Designing a minibinder against the lysine N-acyltransferase MbtK

A methionine stood in a loop at the heart of this site, with a leucine on one side and a pair of glycines on the other. Nearby lay a helix rich in charged residues and a turn containing a proline. The target was the lysine N-acyltransferase MbtK from Actinomycetes, and the binder was a helical protein of 76 residues. Every structure and outcome here was computed, so statements about binding are predictions from a modelled interface, not measurements.

Target sequence: MNRPETSSDKDPGKDNTPGKNGTFTVRPLDPASDAELVHGWVTHPKAAFWLMGGAQLQDVEREYRDIAAHPHHDAFIGLHDGEPAFLIERYDPTEVELKGLYEAEPGDIGMHFLVAPTDTPVHGFTRAVITAVMDFLFADPSVRRVVVEPDVTNSAVQALNKAVGFEVLREIAKPEKDALLSACTREQFEAATGGTDR

Starting binder sequence: MEEFVGFFMSLALRRLGIDAPLSAQKAFVKKFRKAFSVLLDEFRALNGKDYSREELKRYFDENFDRFESRFRAAFE

The predicted pose of the binder on its target:
């Protein structure tokens, strides 16, 4: 589901004007204080592809404590106009999740994101969120290419990925799903978005 | 069906007393989906395709014992 939009503080030393979608910021997920919020998101029926629909609160807290302690996996809460609105997971695909499943390149980073489910979706919000996520990931100059692996049956997210510059590499088999491995370089992202969805 | 598989897999694991971290549960998803589809097909034959997760959950809870061995096999 979509939320109202934000902008980024792309250059806080020059001009703090929010972009057309409002303000997006990102902070580390705190397993203890964020577990209730995240539990509500991941157990919502609209978040079924996250595969945590039946999780208990303590399971969610344990999962994100394990991620926070892991040297190759990170989780973040995304804020839109100061309100929690999405979840980001970032991982090293040579170490976790995709290890041995594709030919990794230097500068590859893996990503999952989840927009907070809502009954009042806003057109274009999810595209604004993935754009903000890509800006966040590419803010690290060592990141050259983002890789994602959506379920082959998740046509909505596949279309969204294509819209922001992802290209399909190949289908891969994982224990939990058949996935459409896709990648997006910094150049592909900039070409697809031109900065206009910010 | 894919929308609900994670929900019912967690319920099945809990009813069977199987404690696994959420990340480790990924190894079971394809096998559980196959086992669960037998129950789901039975439910749909009786109730049609227009149902809520709560209606399916009630059926799952009421009929769990009949499917228990299938679900347990999925987690081996």
């Amino acid at each position: 589901m979509n939320r109202p939009e934000t902008s980024s503080d792309k250059d806080p030393g020059k001009d703090n004007t929010p972009g057309k979608n409002g303000t997006f910021t990102v902070r580390p997920l705190d397993p203890a204080s964020d577990a209730e919020l995240v539990h509500g998101w991941v157990t919502h029926p609209k978040a079924a592809f996250w595969l945590m629909g039946g999780a208990q609160l303590q399971d969610v807290e344990r999962e994100y404590r394990d991620i926070a302690a892991h040297p190759h996996h990170d989780a973040f809460i995304g804020l839109h106009d100061g309100e929690p609105a999405f979840l980001i997971e970032r991982y090293d695909p040579t170490e976790v999740e995709l290890k041995g499943l594709y030919e990794a390149e230097p500068g590859d980073i893996g990503m999952h994101f989840l927009v907070a489910p809502t009954d009042t979706p806003v057109h274009g919000f999810t595209r604004a969120v993935i754009t903000a996520v890509m800006d966040f990931l590419f803010a690290d100059p060592s990141v050259r290419r983002v890789v994602v692996e959506p379920d082959v049956t998740n046509s909505a997210v596949q279309a969204l990925n294509k819209a922001v510059g992802f290209e399909v590499l190949r289908e891969i088999a994982k224990p939990e799903k058949d996935a459409l491995l896709s990648a997006c370089t910094r150049e592909q992202f900039e070409a697809a978005t031109g900065g206009t969805d910010r | 069906m894919e929308e609900f598989v994670g929900f019912f897999m967690s319920l099945a694991l809990r009813r069977l007393g199987i404690d696994a971290p959420l990340s480790a549960q990924k190894a079971f998803v394809k096998k559980f989906r196959k086992a669960f589809s037998v129950l789901l097909d039975e439910f749909r034959a009786l109730n049609g395709k227009d149902y809520s997760r709560e209606e399916l959950k009630r059926y799952f809870d009421e009929n769990f014992d009949r499917f228990e061995s299938r679900f347990r096999a999925a987690f081996e």

At the start, the binder's first helix lay along the target's Ala48, Gly53 and Gly54. Its second helix reached from the target's Met52 and Glu63 to the turn around Pro175. Each variant was built on the best design so far, called the reference, and compared with it. All substitutions were in the binder.

Variant 1. We begin with alanine in place of Leu11, a residue of the first helix that had no steady contact with the target. Predicted affinity was essentially unchanged, and the starting design remained the reference. The alanine made no steady contact either. Elsewhere, the binder's Lys26 picked up the target's Met1, and its Glu3 slipped off the target's Ala48. The leucine's bulk seemed dispensable.

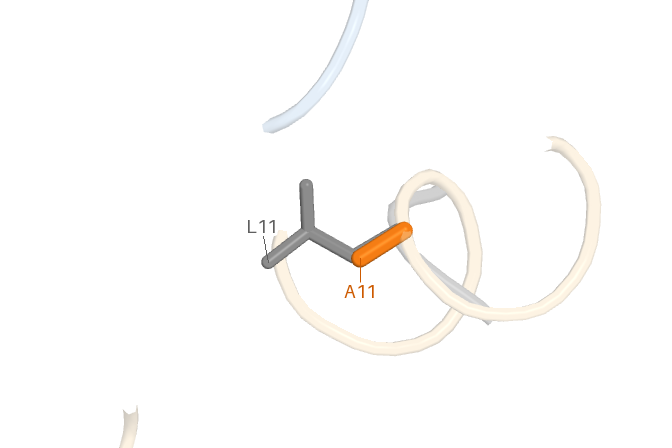
Alanine in place of Leu11, with the old side chain gray and the new one orange; target residues, blue in these close-ups, are too distant to appear. Here and below, any dashes link polar atoms that lie close in one sampled model; the text counts only contacts that most of the models share.

Variant 2. This one combined isoleucine in place of Glu2, alanine in place of Gly6 and, again, alanine in place of Leu11. Glu2 had only grazed the target's Ala48, and Gly6 the target's Leu51, Gly53 and Gly54. Predicted affinity increased, and the variant became the reference. Ile2 now rested on the target's Ala48 and Phe49, and Ala6 on its Leu51 and Met52, although the binder's Glu3 lost its packing and Lys26 its salt bridge to the target's Glu97. Nonpolar side chains probably suited this greasy patch, and alanine also favors a helix more than glycine does. Since Ala11 alone had been neutral, positions 2 and 6 were the likely contributors, but their shares could not be separated.

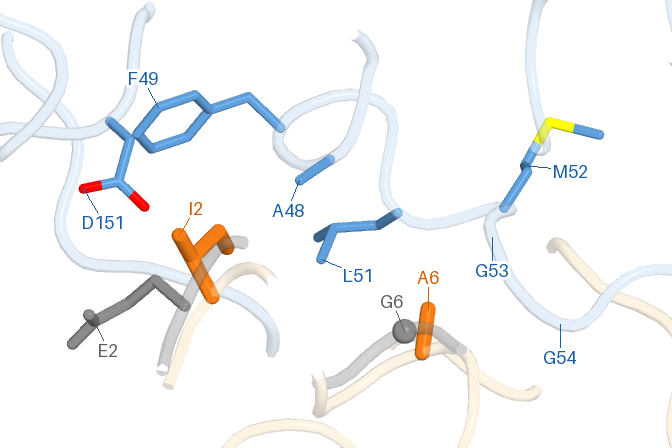
Alanine in place of Gly6 and isoleucine in place of Glu2, beside the target's Ala48, Phe49, Leu51 and Met52.

Variant 3. Next came glutamate in place of Leu46, in the second helix and clear of the target. There was no real change in predicted affinity, so the reference stayed. Glu46 found no partner, and the backbone hydrogen bond from the binder's Ser23 to the target's Glu63 dropped out at no evident cost.

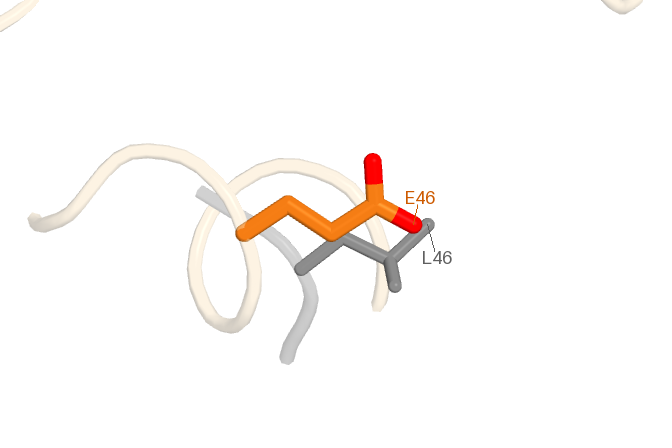
Glutamate in place of Leu46, with no target residue close enough to draw.

Variant 4. Now consider leucine in place of Lys30. This lysine in the second helix lay against the target's Pro175, Glu176 and Lys177, hydrogen-bonded to the backbone of Lys174 and formed a salt bridge with Asp178. Its own backbone bonded to that of Pro175. Predicted affinity held steady, and the substitution was not kept. Leucine preserved the packing and the backbone bond to Pro175 but lost the other polar links. That suggested the lysine's carbon chain did much of the work, with its charge optional in this setting.

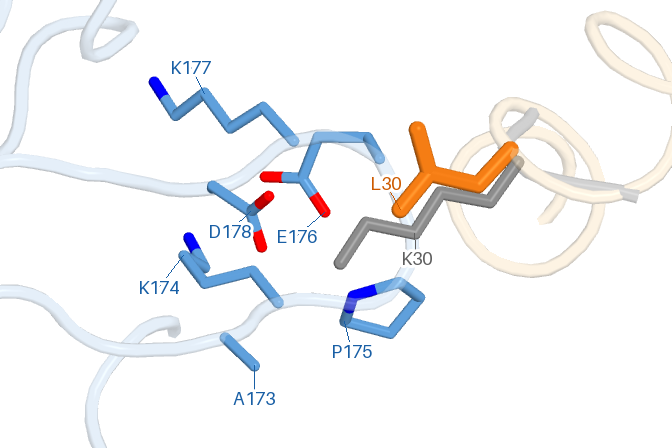
Leucine in place of Lys30, beside the target's stretch from Ala173 to Asp178.

Variant 5. Here we had tyrosine in place of Phe4, glutamate in place of Arg44 and tyrosine in place of Phe67, one in each helix and none steadily touching the target. The variant matched the reference in predicted affinity and was set aside. The new side chains also stayed off the target, while the binder's Ala6 lost its contact with the target's Met52.

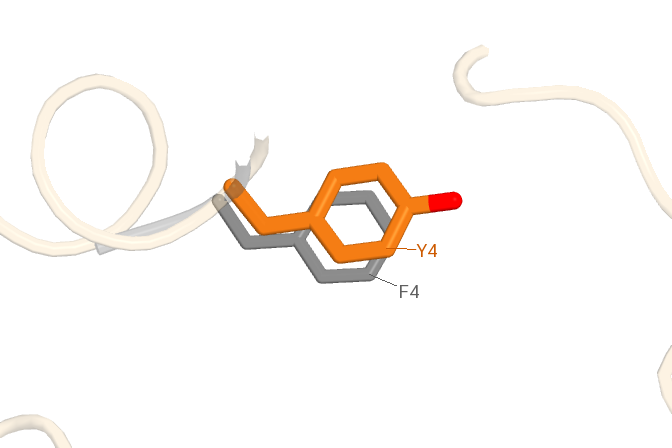
Tyrosine in place of Phe4, with no target residue in range.

Variant 6. The substitutions were glutamate in place of Val5, valine in place of Phe7 and glutamate in place of Leu22. Val5 had brushed the target's Leu51, and Phe7 its Gly53 and Gly54, while Leu22 nestled among its Met52, Ala55, Asp59 and Glu63. Predicted affinity decreased sharply, and the reference stood. No reliable binding arrangement emerged, so new contacts could not be read. Glu22 was a plausible cause, since it would put a negative charge between two acidic target residues and remove a hydrophobic contact, but the other substitutions may have contributed.

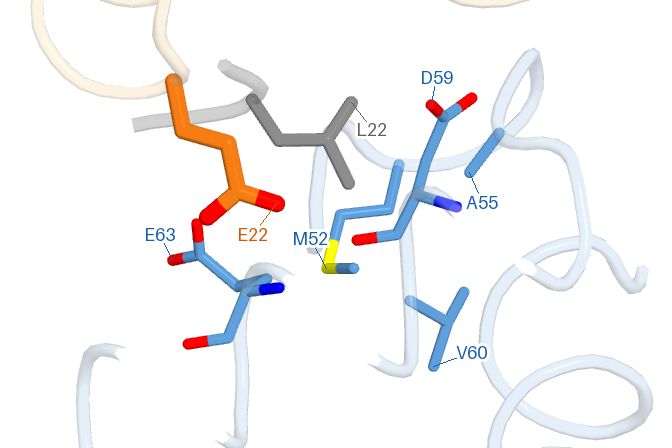
Glutamate in place of Leu22, overlaid on the reference's pose near the target's Met52, Ala55, Asp59, Val60 and Glu63.

Variant 7. This variant carried isoleucine in place of Val5, isoleucine in place of Ala6 and leucine in place of Pro21. Ala6 had sat against the target's Leu51 and Met52; Val5 had skimmed Leu51, and Pro21, in a binder loop, had skimmed the target's Arg62. A large decrease in predicted affinity ruled it out. The model could not place the binder with confidence. A branched side chain at position 6 may have crowded the target's loop, or losing the proline may have loosened the binder's own.

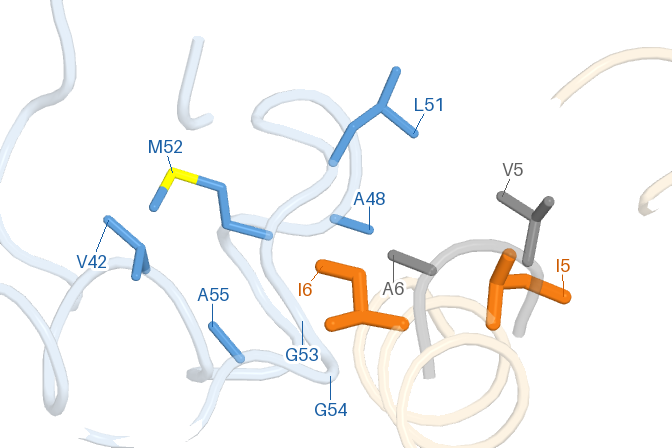
Isoleucine in place of both Ala6 and Val5, overlaid on the reference's pose near the target's Ala48 and Leu51 to Ala55.

Variant 8. Glutamate in place of Arg44 was then tested alone, at a position with no steady target contact. Predicted affinity stayed level, and the reference was retained. Glu44 likewise touched nothing on the target, which probably explained why reversing the charge mattered so little.

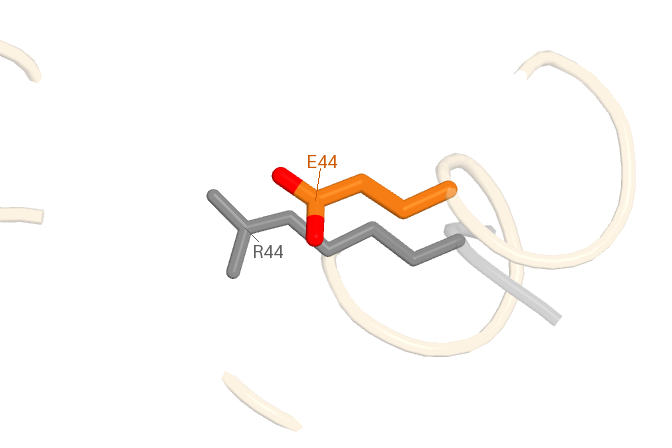
Glutamate in place of Arg44, with no target residue nearby.

Variant 9. Another charge reversal put glutamate in place of Lys57, in the third helix and away from the interface. This brought an increase in predicted affinity and a new reference. Glu57 did not reach the target, but the binder's Leu22 gained packing on the target's Val60, and its Ser23 gained a hydrogen bond to the target's Glu63. The effect was presumably indirect, perhaps a small shift in how the helices sat.

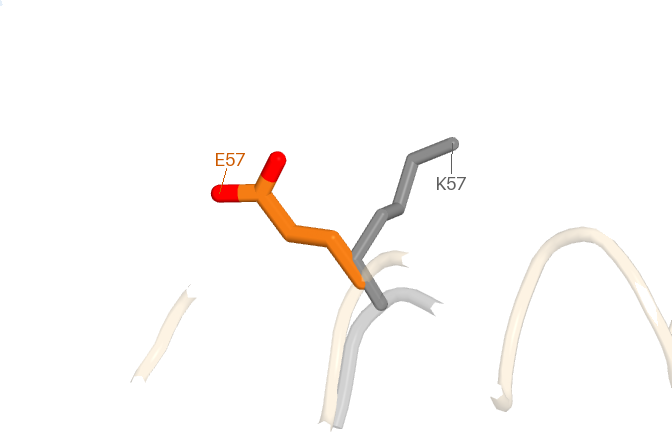
Glutamate in place of Lys57, with no target residue close enough to show.

Variant 10. We then had glutamate in place of Ala20, aspartate in place of Val29 and leucine in place of Lys30. Ala20, in the loop, had no steady partner, Val29 leaned on the target's Glu176, and Lys30 held the target's turn as before. Predicted affinity decreased steeply, leaving the reference in place. The complex had no dependable pose. Because Leu30 had been tolerated on an earlier reference, suspicion fell on the new acids, especially Asp29, which would face the like charge of Glu176 and is a poor helix former. Neither was tested alone.

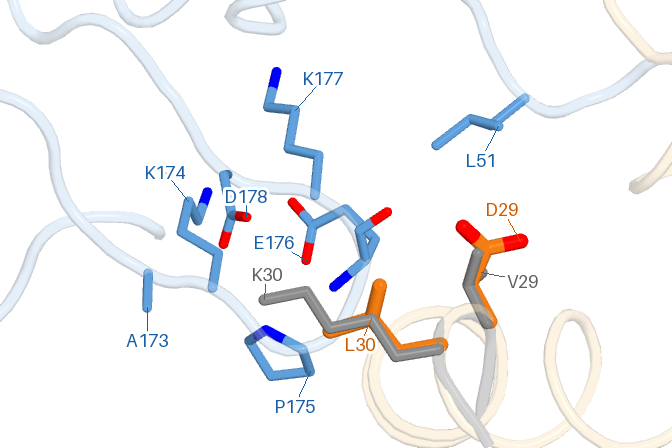
Leucine in place of Lys30 and aspartate in place of Val29, overlaid on the reference's pose near the target's Leu51 and Ala173 to Asp178.

Variant 11. The next test was tyrosine in place of Lys30, the residue engaging the target from Lys174 to Asp178. The decrease in predicted affinity was large, and the lysine was kept. Again the binder could not be positioned reliably. Lost charge seemed an insufficient explanation, given the result with leucine. More likely, a broad, rigid ring did not fit against the turn.

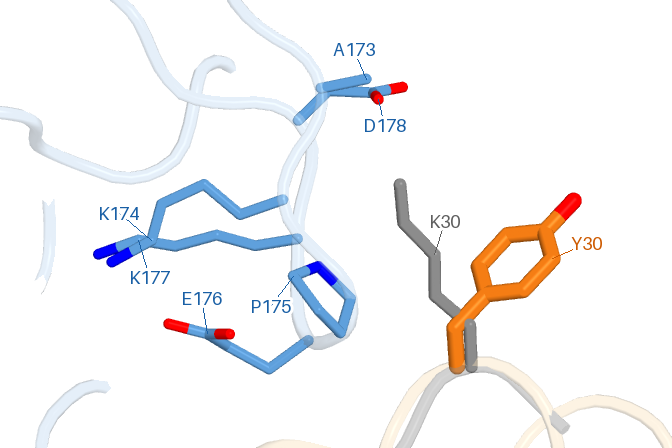
Tyrosine in place of Lys30, with the target's Ala173 to Asp178.

Variant 12. This one brought together tyrosine in place of Phe4, aspartate in place of Lys34 and glutamate in place of Arg44. None of the old residues had a steady target contact. Predicted affinity increased, and all three substitutions passed into the new reference. They made no steady contacts themselves, and the binder's Lys26 stopped packing on the target's Glu176, so the contacts did not explain the gain. Asp34 was the only newcomer, as the others had appeared in neutral variants, but it was never isolated.

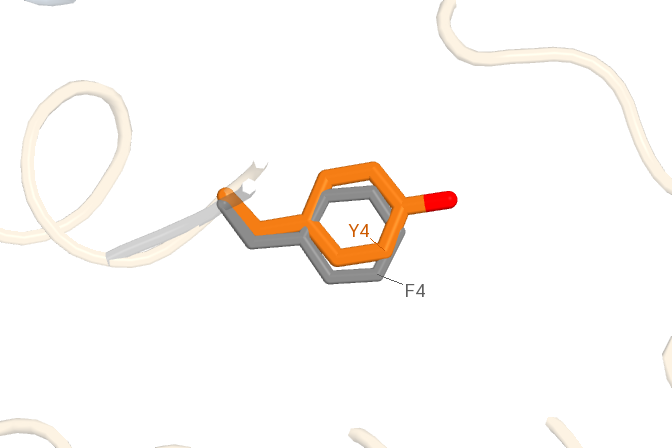
Tyrosine in place of Phe4, with no target residue within drawing distance.

Variant 13. Back in the first helix, we tried serine in place of Arg14. The arginine had hydrogen-bonded to the backbone of the target's Gly54 and lain against its Gln56. Predicted affinity decreased, so Arg14 stayed. Ser14 made no steady contact. The binder's Ser10 took up a bond to the Gly54 backbone, but its Phe7 left the target's Gly53, and its Asp19 came near the like-charged Asp59 of the target. Serine was apparently too short to do the arginine's job.

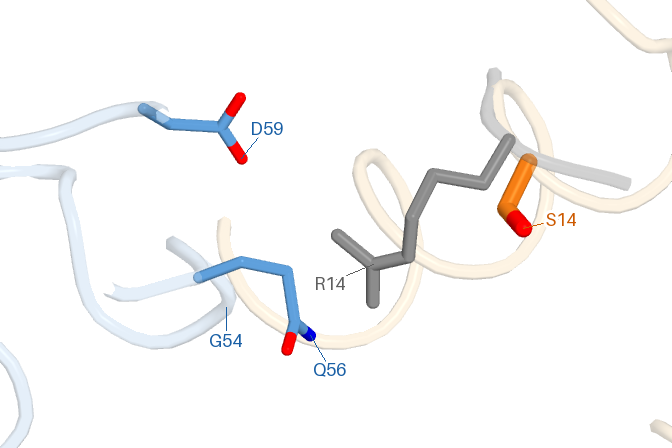
Serine in place of Arg14, near the target's Gly54, Gln56 and Asp59.

Variant 14. A conservative substitution followed: arginine in place of Lys30, which packed along the target's turn and paired with its Asp178. Here predicted affinity decreased, and the variant was dropped. Arginine kept the salt bridge and hydrogen-bonded to the backbone of the target's Lys174, Pro175 and Lys177. However, it lost the packing on Glu176 and the backbone-to-backbone bond with Pro175. Lysine and leucine had both kept those, suggesting that a close fit mattered more than added polar bonds.

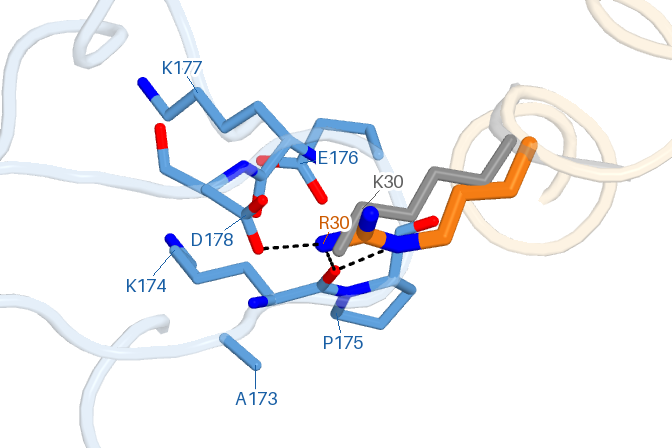
Arginine in place of Lys30, alongside the target's Ala173 to Asp178.

Variant 15. Here the substitutions were tyrosine in place of Glu3, serine in place of Arg14 and histidine in place of Pro21. Glu3 had lightly touched the target's Ala48, Arg14 had held its Gly54 and Gln56, and Pro21 had grazed its Glu63 and Asp66. Predicted affinity decreased greatly, and the reference was unchanged. Tyr3 packed on Ala48 and His21 bonded to the target's Arg62, while Ser14 again lost touch. The binder also gave up the salt bridge from Asp19 to Arg62, along with Leu22's contact with the target's Met52 and Phe7's with Gly53. Ser14 alone had cost less, so the other substitutions probably added to the loss despite their new contacts.

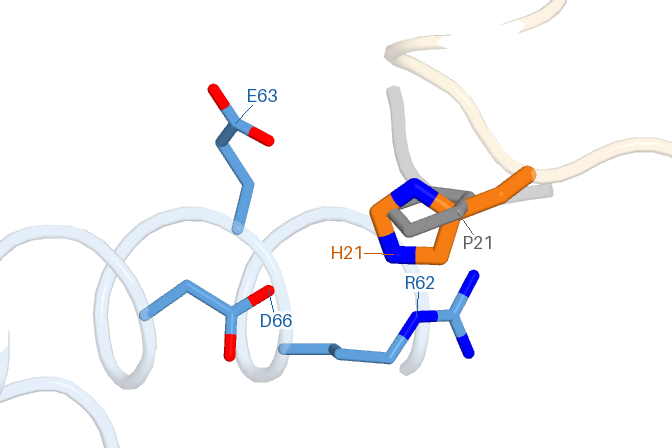
Histidine in place of Pro21, near the target's Arg62, Glu63 and Asp66.

Variant 16. We next had threonine in place of Ala6, glutamine in place of Arg14 and leucine in place of Lys26. Ala6 had rested on the target's Leu51 and Met52, Arg14 had engaged its Gly54 and Gln56, and Lys26 had only fleeting contacts with its Trp50 to Met52, Pro175 and Glu176. The result was a marked decrease in predicted affinity, and none was adopted. Thr6 kept Leu51 and bonded to the backbone of the target's Gly53, but lost Met52. Gln14 scarcely reached Gln56, while Leu26 packed on Leu51 and Glu176. A poorer fit along the glycine loop was a likely reason, though no single substitution could be blamed.

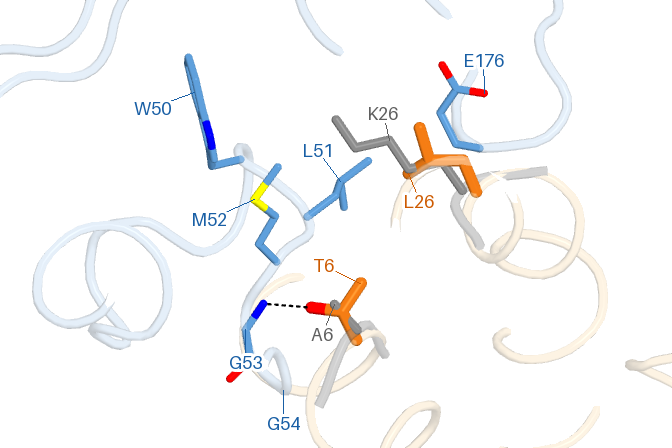
Threonine in place of Ala6 and leucine in place of Lys26, near the target's Trp50 to Gly54 and Glu176.

Variant 17. Leucine in place of Ala6 changed only the side chain facing the target's Leu51 and Met52. Predicted affinity decreased by a wide margin, and alanine was retained. Leu6 touched the target's Leu51 and Gly53 but not Met52. The binder's Ile2 moved from the target's Ala48 and Phe49 onto Leu51, and its Phe7 lost Gly53. The larger side chain seemed to push the helix out of position, consistent with the variants carrying isoleucine or threonine here.

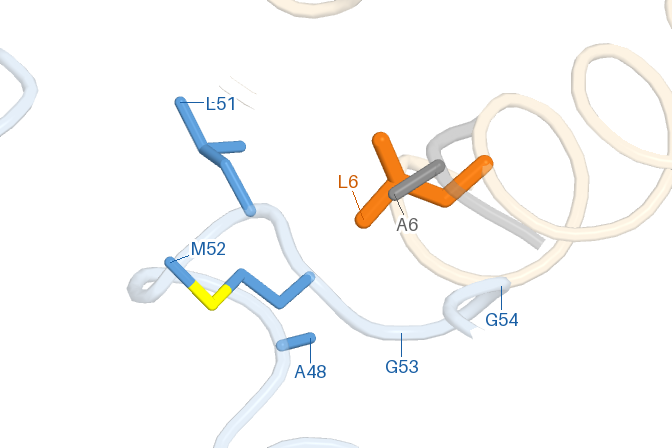
Leucine in place of Ala6, beside the target's Ala48 and Leu51 to Gly54.

Variant 18. This variant had alanine in place of Glu3, a residue in the first helix that only brushed the target's Ala48. Predicted affinity showed a large decrease, and the reference stood. Ala3 brushed Ala48 just as lightly, and the binder's Lys26 regained the target's Glu176, so the contacts offered no explanation. Glutamate near the start of a helix can stabilize it, but that remained conjecture here.

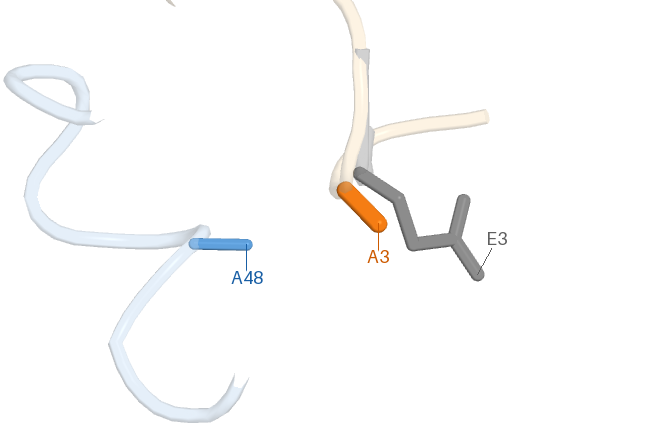
Alanine in place of Glu3, next to the target's Ala48.

The best design overall was variant 12, with a confidently modelled interface and predicted affinity far above that of the start. It carried Ile2, Ala6 and Ala11 from variant 2, Glu57 from variant 9, and its own Tyr4, Asp34 and Glu44.

Final binder sequence: MIEYVAFFMSAALRRLGIDAPLSAQKAFVKKFRDAFSVLLDEFEALNGKDYSREELERYFDENFDRFESRFRAAFE

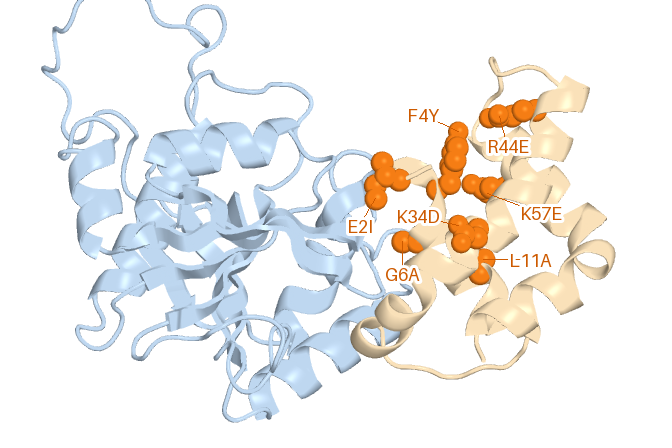
The whole final complex, with the target pale blue, the binder pale orange and the side chains that differ from the start shown as orange spheres.

So what did this target want from a binder? Along the first helix, the predictions favored a hydrophobic residue at position 2 against the target's Ala48 and Phe49, together with a small alanine at position 6 against its Leu51 and Met52. The binder's Phe7 and Ser10 covered the target's glycine pair, and the long Arg14 reached the Gly54 backbone and Gln56. In the middle, the favored design paired its Asp19 with the target's Arg62, set Leu22 among the target's Met52, Ala55 and Val60, and bonded Ser23 to the target's Glu63. At the target's turn, it placed Val29 on Glu176 and needed an aliphatic chain at position 30, where lysine was kept and leucine tolerated.

The predictions argued against bulk at position 6, a short side chain at 14, tyrosine or arginine at 30, and replacing Glu3. Acids at 22 or 29 and replacements of Pro21 also looked risky, though they were seen only in combinations. Away from the interface, swapping lysines for acidic residues accompanied gains in predicted affinity, for reasons the contacts left open.